Fitting a nanobody to a bacterial pleckstrin homology domain protein

How does a binder cover bulky, oily side chains while also satisfying the acidic groups and bare backbone beside them? That is the problem posed by this site on a pleckstrin homology domain-containing protein from Corynebacterium. All structures and binding effects here are computed predictions, not experimental findings.

Target sequence: MAELKITEQRVTVELDWWEKVVARRSHLTVPRRAIQAVTLVDDACTAVGEGRRVSATRVRGLTYTGTITTEDGSRSSSFVACHGRGPGIVLELKDVTLDRIVISTAAAHRYAALLNPA

Starting nanobody: QVQLQESGGGLVQPGGSLRLSCAASGFTLSTRIMGWFRQAPGKEREFVAASLSLLGATNYADSVKGRFTISTDNAKNTVYLQMNSLNSGDTAVYYCAAKSPGYPSGDSSEYYLYWGQGTQVTVSS

Predicted structure:
Amino acid sequence: MAELKITEQRVTVELDWWEKVVARRSHLTVPRRAIQAVTLVDDACTAVGEGRRVSATRVRGLTYTGTITTEDGSRSSSFVACHGRGPGIVLELKDVTLDRIVISTAAAHRYAALLNPA
Amino acid sequence: QVQLQESGGGLVQPGGSLRLSCAASGFTLSTRIMGWFRQAPGKEREFVAASLSLLGATNYADSVKGRFTISTDNAKNTVYLQMNSLNSGDTAVYYCAAKSPGYPSGDSSEYYLYWGQGTQVTVSS
């Protein structure tokens, strides 16, 4: 599964070896200030919703990994790395080329706490 | 019950080849990360290769890249390790392993839940 490396200035999505193959990239880094909202979800793959694959692999019930676009009146771009049924985190972004990041992670609550300090 | 059974180990001369097999039962192999590990006497168990065959993804330790090939026969629920250009550093007990569901990160042995009994590979002149 992908992991988040969170610093004061940056958030990096680090992909596992098989995710790198299907996403055709090694990692994804965004400025921490670009994150506008952080949402915990019970099923990360359900939270992805509908979209077109730009450079993504989808096997229903197993994985959805890579970059997709959604057609909702304006073009939006998401990076997704979700697997099976399980919890995850949704990051909504501003002022960068991606609008959203969705990942499966057992550490979703810990990441949300780090990204949304009281 | 998940079970893994390795076979195909033996004695081989340097430069030789050997193919290991691992028959899996109790789960569908193609949707699981399957791995090969090895342990030489007095050493820690080390990662050799892994595959997620449904997605066509493989990973190799640097010491075996270009010499070893992991593959699967999904109809037989079996994973293979083709070992070519063997040298004395390849002498070890080889273990087949299956990763936990949910695909925990990394290829450390601690992330593999199910293990076979091992098969001995000995490379000697």
């Amino acid at each position: 599964m992908a992991e988040l490396k969170i610093t004061e200035q940056r958030v990096t999505v680090e992909l596992d070896w098989w995710e790198k193959v299907v996403a055709r990239r090694s990692h994804l880094t965004v400025p921490r200030r670009a994150i506008q909202a952080v949402t915990l979800v019970d099923d990360a793959c359900t939270a992805v919703g509908e979209g077109r694959r730009v450079s993504a692999t989808r096997v229903r019930g197993l994985t959805y990994t890579g970059t997709i676009t959604t057609e909702d009146g304006s073009r939006s771009s998401s990076f997704v790395a979700c697997h099976g049924r399980g919890p995850g985190i949704v990051l909504e972004l501003k002022d960068v080329t991606l609008d959203r990041i969705v990942i499966s992670t057992a550490a979703a609550h810990r990441y949300a706490a780090l990204l949304n300090p009281a | 019950q998940v079970q893994l059974q390795e076979s195909g180990g033996g004695l081989v001369q340097p430069g030789g080849s050997l193919r290991l097999s691992c028959a899996a039962s109790g789960f569908t192999l193609s949707t699981r990360i399957m791995g090969w590990f090895r342990q030489a006497p007095g050493k820690e168990r080390e990662f050799v290769a892994a595959s997620l065959s449904l997605l066509g993804a493989t990973n190799y330790a640097d010491s075996v890249k270009g010499r070893f090939t992991i593959s699967t026969d999904n109809a037989k629920n079996t994973v293979y390790l083709q070992m070519n250009s063997l040298n004395s550093g390849d002498t070890a007990v080889y273990y087949c392993a299956a990763k936990s569901p949910g695909y925990p990160s990394g290829d450390s042995s601690e992330y593999y839940l199910y293990w076979g009994q091992g098969t001995q590979v000995t490379v000697s002149s």

Numbering runs sequentially along each chain, not by an antibody scheme. At the start, all three binding loops (CDR1 to CDR3) gather around the target's helical Trp17 and Trp18. Each variant is compared with its parent, the best design so far.

Q: Does L55S leave predicted binding unchanged?

A: No, it goes down. In CDR2, Leu55 lies against target Trp18, Val22 and Thr63, whereas serine only grazes Val21 and Val22. Binder Ile33 gains contact with Trp18, but a hydroxyl may be poorly suited to this oily patch.

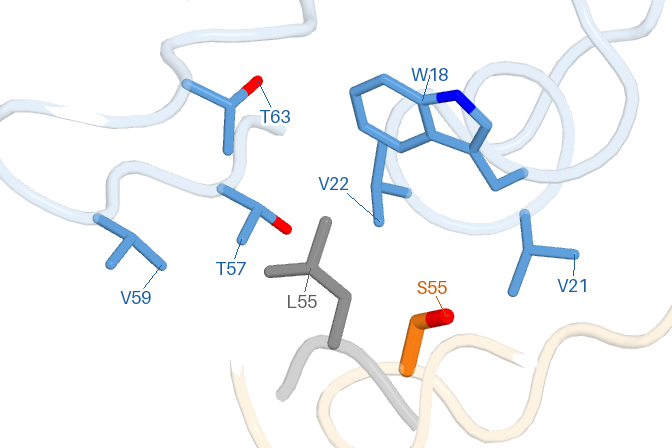
L55S near target Trp18, Val22 and Thr63, with the old side chain gray, the new one orange and target residues blue. Here and below, any dashes link polar atoms that lie close in one sampled model; some don't hold up in repeat predictions, and the text doesn't count them.

Q: Does Y103S with S105K improve or worsen modelled binding?

A: It improves it greatly, and this variant becomes the parent. In CDR3, Ser103 gives up tyrosine's contacts with target Trp18 and Leu62 but keeps the backbone hydrogen bond to Met1. Lys105 trades serine's bond to Met1 for contact with target Glu3, Glu14, Leu15 and Asp16, an acidic patch that plausibly welcomes a positive charge. Binder Pro101 now meets Trp18, and binder Gly106 forms a backbone hydrogen bond to Asp16. Neither replacement can be credited alone.

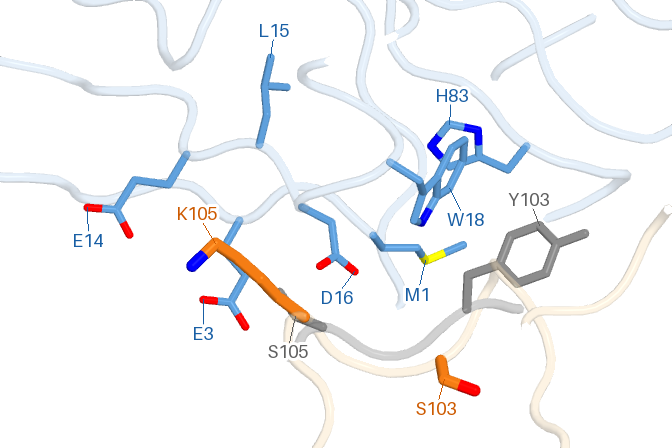
Y103S and S105K near target Met1, Glu3, Glu14, Asp16 and Trp18.

Q: Suppose P104F and G106R are swapped in. Is that a predicted upgrade?

A: No, a large downgrade. Phe104 finds no steady partner, and Arg106 loses the backbone bond to target Asp16. Neighboring contacts with target Met1, Glu3 and Trp18 also go, suggesting that CDR3 changes shape.

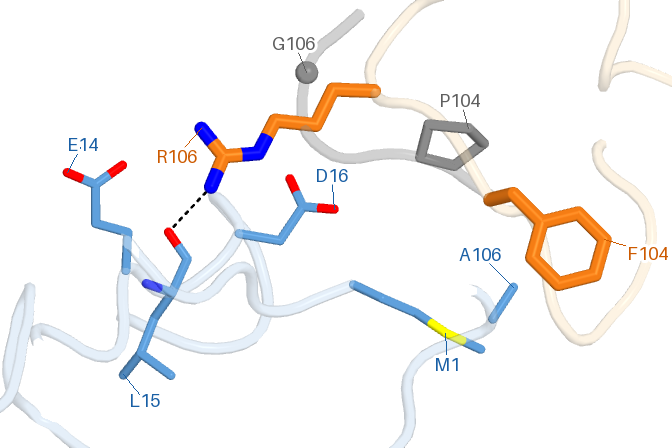
P104F and G106R near target Met1, Glu14 and Asp16.

Q: How should the I33M, D107Y variant rank against the parent?

A: Far below it in predicted binding. The parent's Ile33 and Asp107 both rest against target Trp17, with the aspartate also hydrogen-bonding to it. The variant cannot be placed reliably, so disruption around that ring is only an inference.

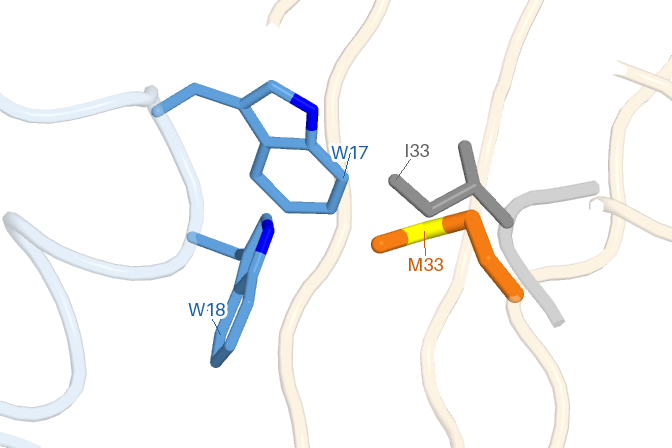
I33M beside target Trp17 and Trp18.

Q: Is computed binding diminished with A57W and N59I?

A: Yes, severely. In the parent's CDR2, Ala57 nestles among target Trp17, Trp18 and Val21, and Asn59 adjoins Trp17. Tryptophan may be too large here, though there is no dependable bound structure to show it.

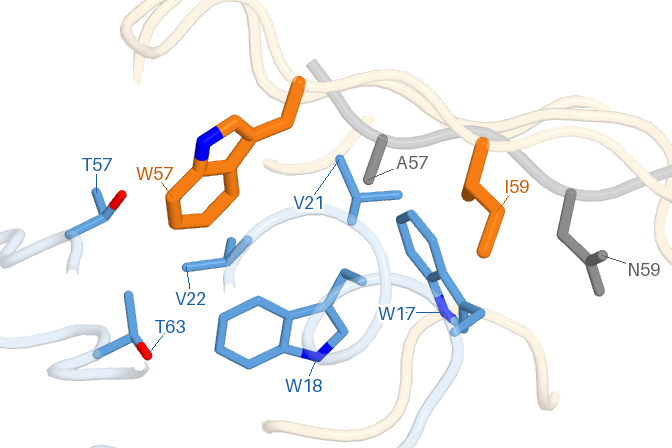
A57W and N59I near target Trp17, Trp18 and Val21.

Q: What is the verdict on T31Y with G106A: help, hindrance or neither?

A: A major hindrance to predicted binding. The parent's Thr31, in CDR1, only brushes target Leu62, while Gly106 bonds to target Asp16. Alanine might restrict a backbone shape that glycine allows, but the variant's placement is uncertain and either replacement could be responsible.

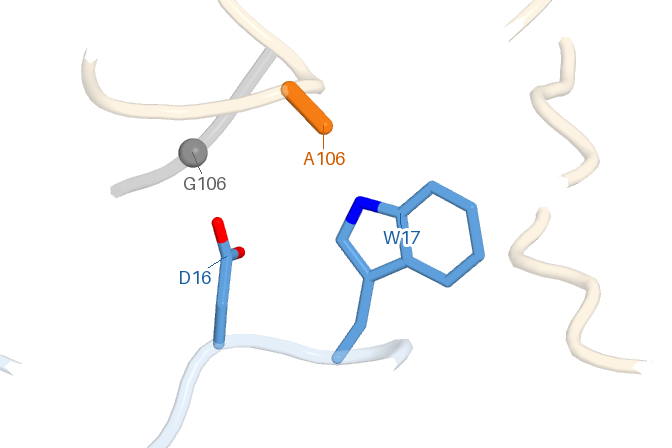
G106A laid onto the parent's pose, beside target Asp16 and Trp17.

Q: Do L55P and N59D leave modelled binding unchanged?

A: No, it falls sharply. The parent's Leu55 spans target Trp18, Val22, Leu62 and Thr63, and its Asn59 borders Trp17. Proline could distort CDR2, and aspartate puts a charge by the ring, but no trustworthy complex emerges to test either idea.

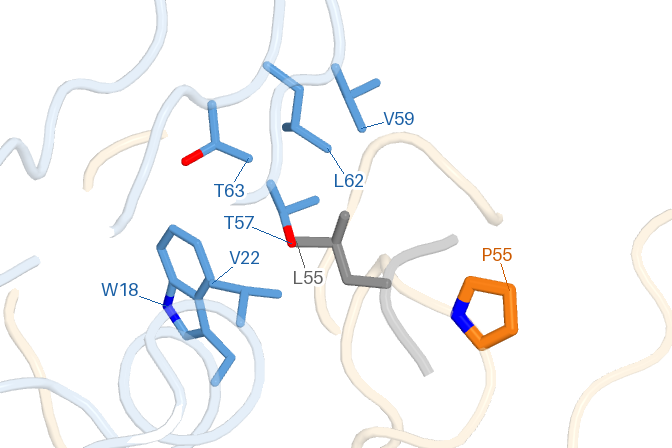
L55P laid onto the parent's pose, near target Trp18, Val22, Leu62 and Thr63.

Q: Does L55G improve or worsen predicted binding?

A: Neither; it looks neutral, and the parent stays. Glycine loses leucine's contacts and merely skims target Val21. However, binder Leu54 reaches target Thr57 and Val59, and binder Ile33 reaches Trp18. Compensation by Leu54, not seen with serine, may explain the difference.

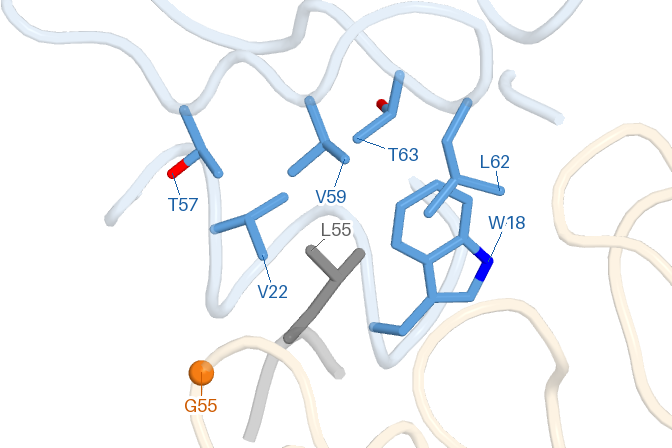
L55G near target Trp18, Val22, Thr57 and Val59.

Q: Suppose P101V is swapped in. Would that be an upgrade?

A: Yes, a predicted upgrade, and it is carried forward. In CDR3, valine keeps proline's contact with target Trp18 and adds Leu62, so its branched hydrocarbon seems to suit this surface. Binder Ile33 also gains Trp18, although binder Leu55 lets go of Leu62 and Thr63.

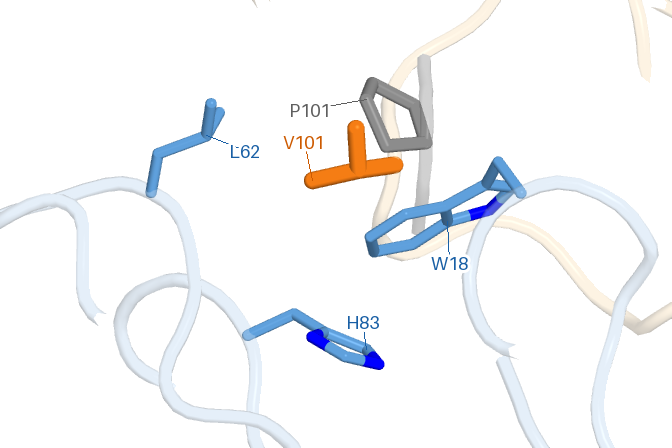
P101V beside target Trp18, Leu62 and His83.

Q: Where does the I33F, S51R variant rank against this parent?

A: Far below it in computed binding. Binder Ile33 touches both target tryptophans in the parent, while Ser51 hardly reaches Trp17. The larger side chains may cause crowding, but the variant has no reliable bound arrangement to inspect.

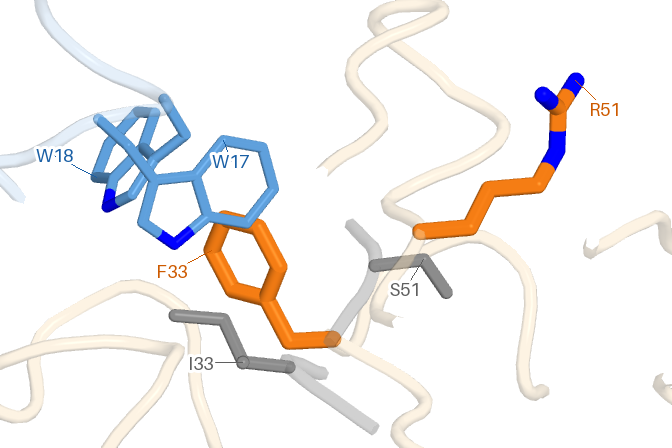
I33F and S51R near target Trp17 and Trp18.

Q: Is predicted binding diminished with V101H and K105M?

A: Yes, greatly. Histidine loses valine's hold on target Trp18 and Leu62. Methionine keeps lysine's partners and adds target Ala2 and a backbone hydrogen bond to Glu3, but it is uncharged. Lost hydrophobic contact, lost charge attraction or both may outweigh those additions.

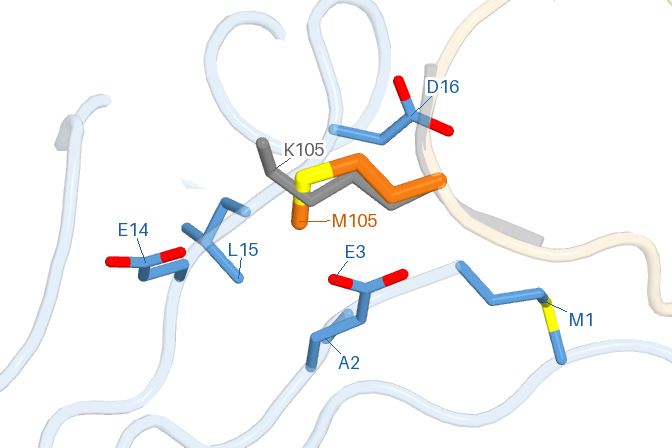
K105M among target Ala2, Glu3, Glu14, Leu15 and Asp16.

Q: Are L54Y and A57Y together a help, a hindrance or neither?

A: A large hindrance to modelled binding. Tyr54 settles against target Val59, which leucine only grazed. Tyr57 meets target Val21 and Val22 but leaves both tryptophans, and binder Leu55 loses Trp18 and Val22. The added bulk appears to push CDR2 off the rings.

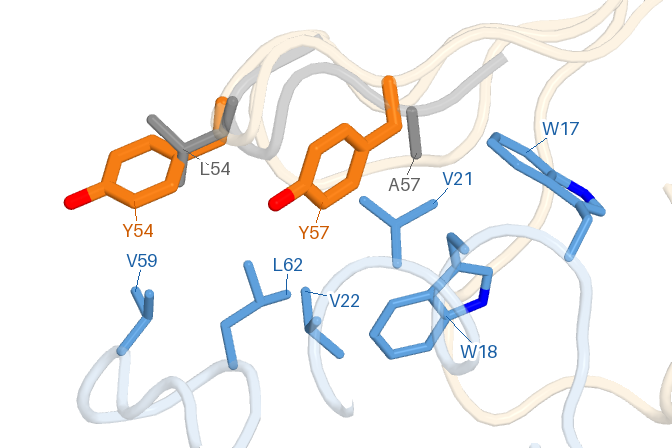
L54Y and A57Y near target Trp17, Trp18, Val21, Val22 and Val59.

Q: Does S103T leave predicted binding unchanged?

A: Yes, essentially, so the parent stays. The bond to target Met1 survives, as expected for one made between backbones. Binder Thr31 gains contact with target Leu62, without evident benefit.

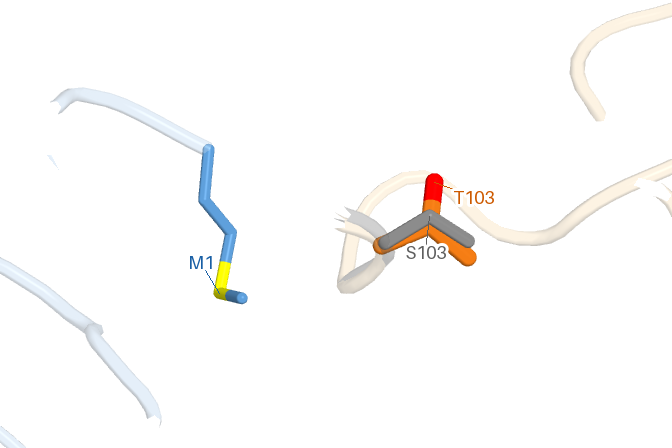
S103T beside target Met1.

Q: Does T31F with S103V improve or worsen computed binding?

A: It worsens it. Phe31, like threonine, only brushes target Leu62, and Val103 keeps the bond to target Met1. Binder Lys105 loses target Leu15 while binder Leu55 regains Leu62. These small shifts do not clearly explain the decline.

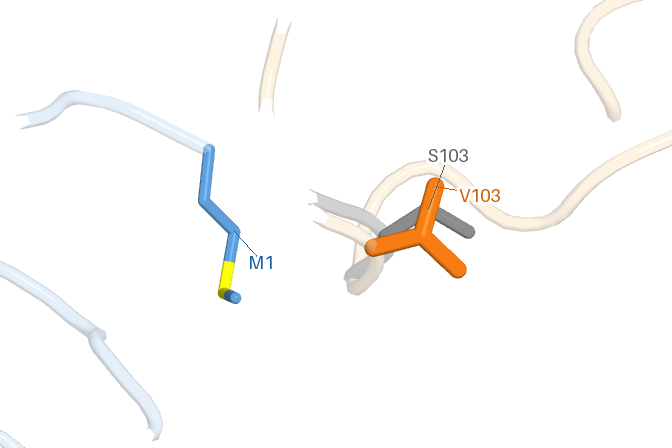
S103V beside target Met1.

Q: Suppose L55Y is swapped in. Is an upgrade expected?

A: No, a predicted downgrade. Tyrosine keeps target Val22 and reaches Thr57, Val59 and Thr63, but loses Trp18. Glycine also loses Trp18 without penalty, so the ring's fit may matter more than that contact alone.

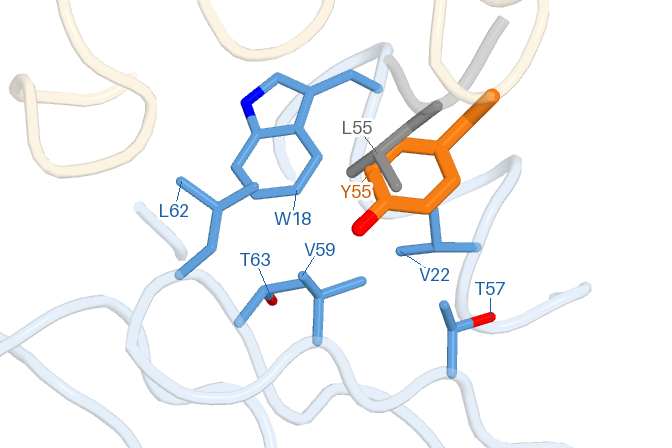
L55Y near target Trp18, Val22, Thr57, Val59 and Thr63.

Q: How should G106R on its own rank against the parent?

A: Far below it in predicted binding. Arginine makes no lasting contact, the backbone bond to target Asp16 disappears, and binder Lys105 loses target Glu14 and Leu15. Binder Leu52 gains Trp17, but that does not make up the loss. Even beside an acidic patch, glycine's size or flexibility seems worth more than another positive charge.

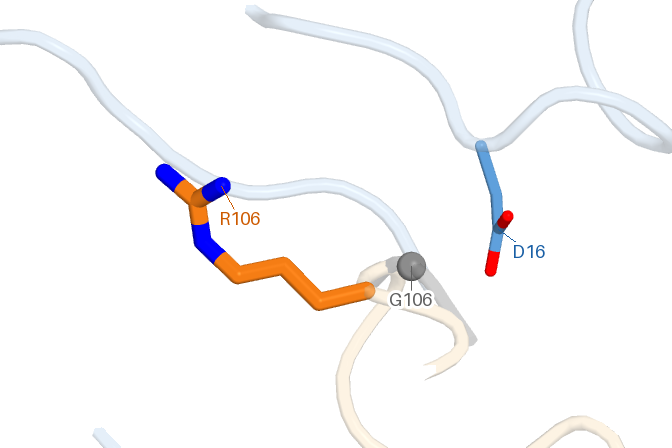
G106R beside target Asp16.

Q: Is modelled binding diminished with S51R and A57S?

A: Yes, it is. Binder position 51 stays at the fringe of target Trp17, while Ser57 keeps both tryptophans but loses Val21. A hydroxyl may suit that nonpolar spot less well than alanine's methyl, though the arginine could also contribute.

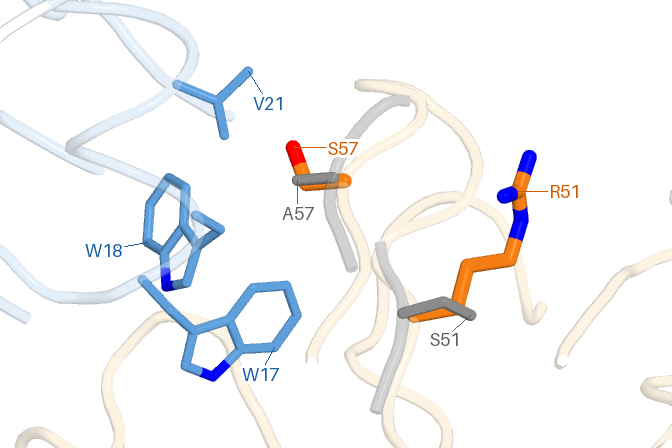
S51R and A57S near target Trp17, Trp18 and Val21.

Q: What is the verdict on L52I with G102A: help, hindrance or neither?

A: A help to predicted binding, and both are kept. In CDR2, Ile52 touches target Trp17 as well as Trp18, where leucine met only Trp18. In CDR3, Ala102 lightly brushes target Met1, as glycine did, and also His83. Binder Leu55 recovers target Leu62 and Thr63. Closer packing around the rings is a plausible reason, but the two effects cannot be separated.

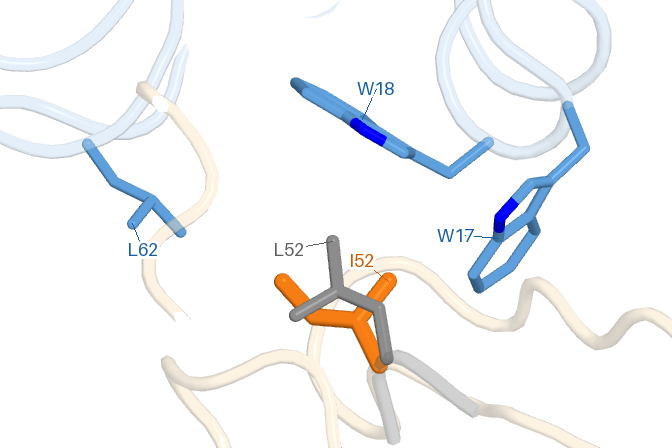
L52I beside target Trp17, Trp18 and Leu62.

The best design overall carries L52I, P101V, G102A, Y103S and S105K. It has a confidently modelled interface and is predicted to bind far better than the starting nanobody.

Final sequence: QVQLQESGGGLVQPGGSLRLSCAASGFTLSTRIMGWFRQAPGKEREFVAASISLLGATNYADSVKGRFTISTDNAKNTVYLQMNSLNSGDTAVYYCAAKSVASPKGDSSEYYLYWGQGTQVTVSS

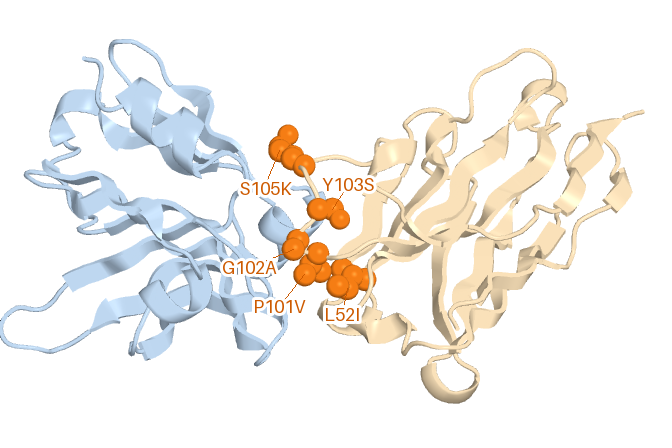
The final complex, with the target pale blue, the binder pale orange and side chains that differ from the start as orange spheres.

For this target, the predictions favor compact, nonpolar side chains around Trp17 and Trp18. Binder Ile33, Ala50, Ile52, Ala57 and Val101 supply them, while Asn59 and the hydrogen-bonding Asp107 flank Trp17. Binder Leu55 extends the cover to target Val22, Leu62 and Thr63, although glycine is tolerated there.

At the polar edge, they favor a CDR3 with lysine at 105 against the acidic patch, glycine at 106 for the backbone bond to target Asp16, and serine or threonine at 103, whose backbone pairs with target Met1.

They disfavor arginine at binder position 106 and serine or tyrosine at 55. Larger side chains at 33 and 57 also look risky, though these appear only in paired replacements. Across the variants, a close fit around the tryptophans and intact backbone hydrogen bonds seem to count for more than simply reaching more of the target.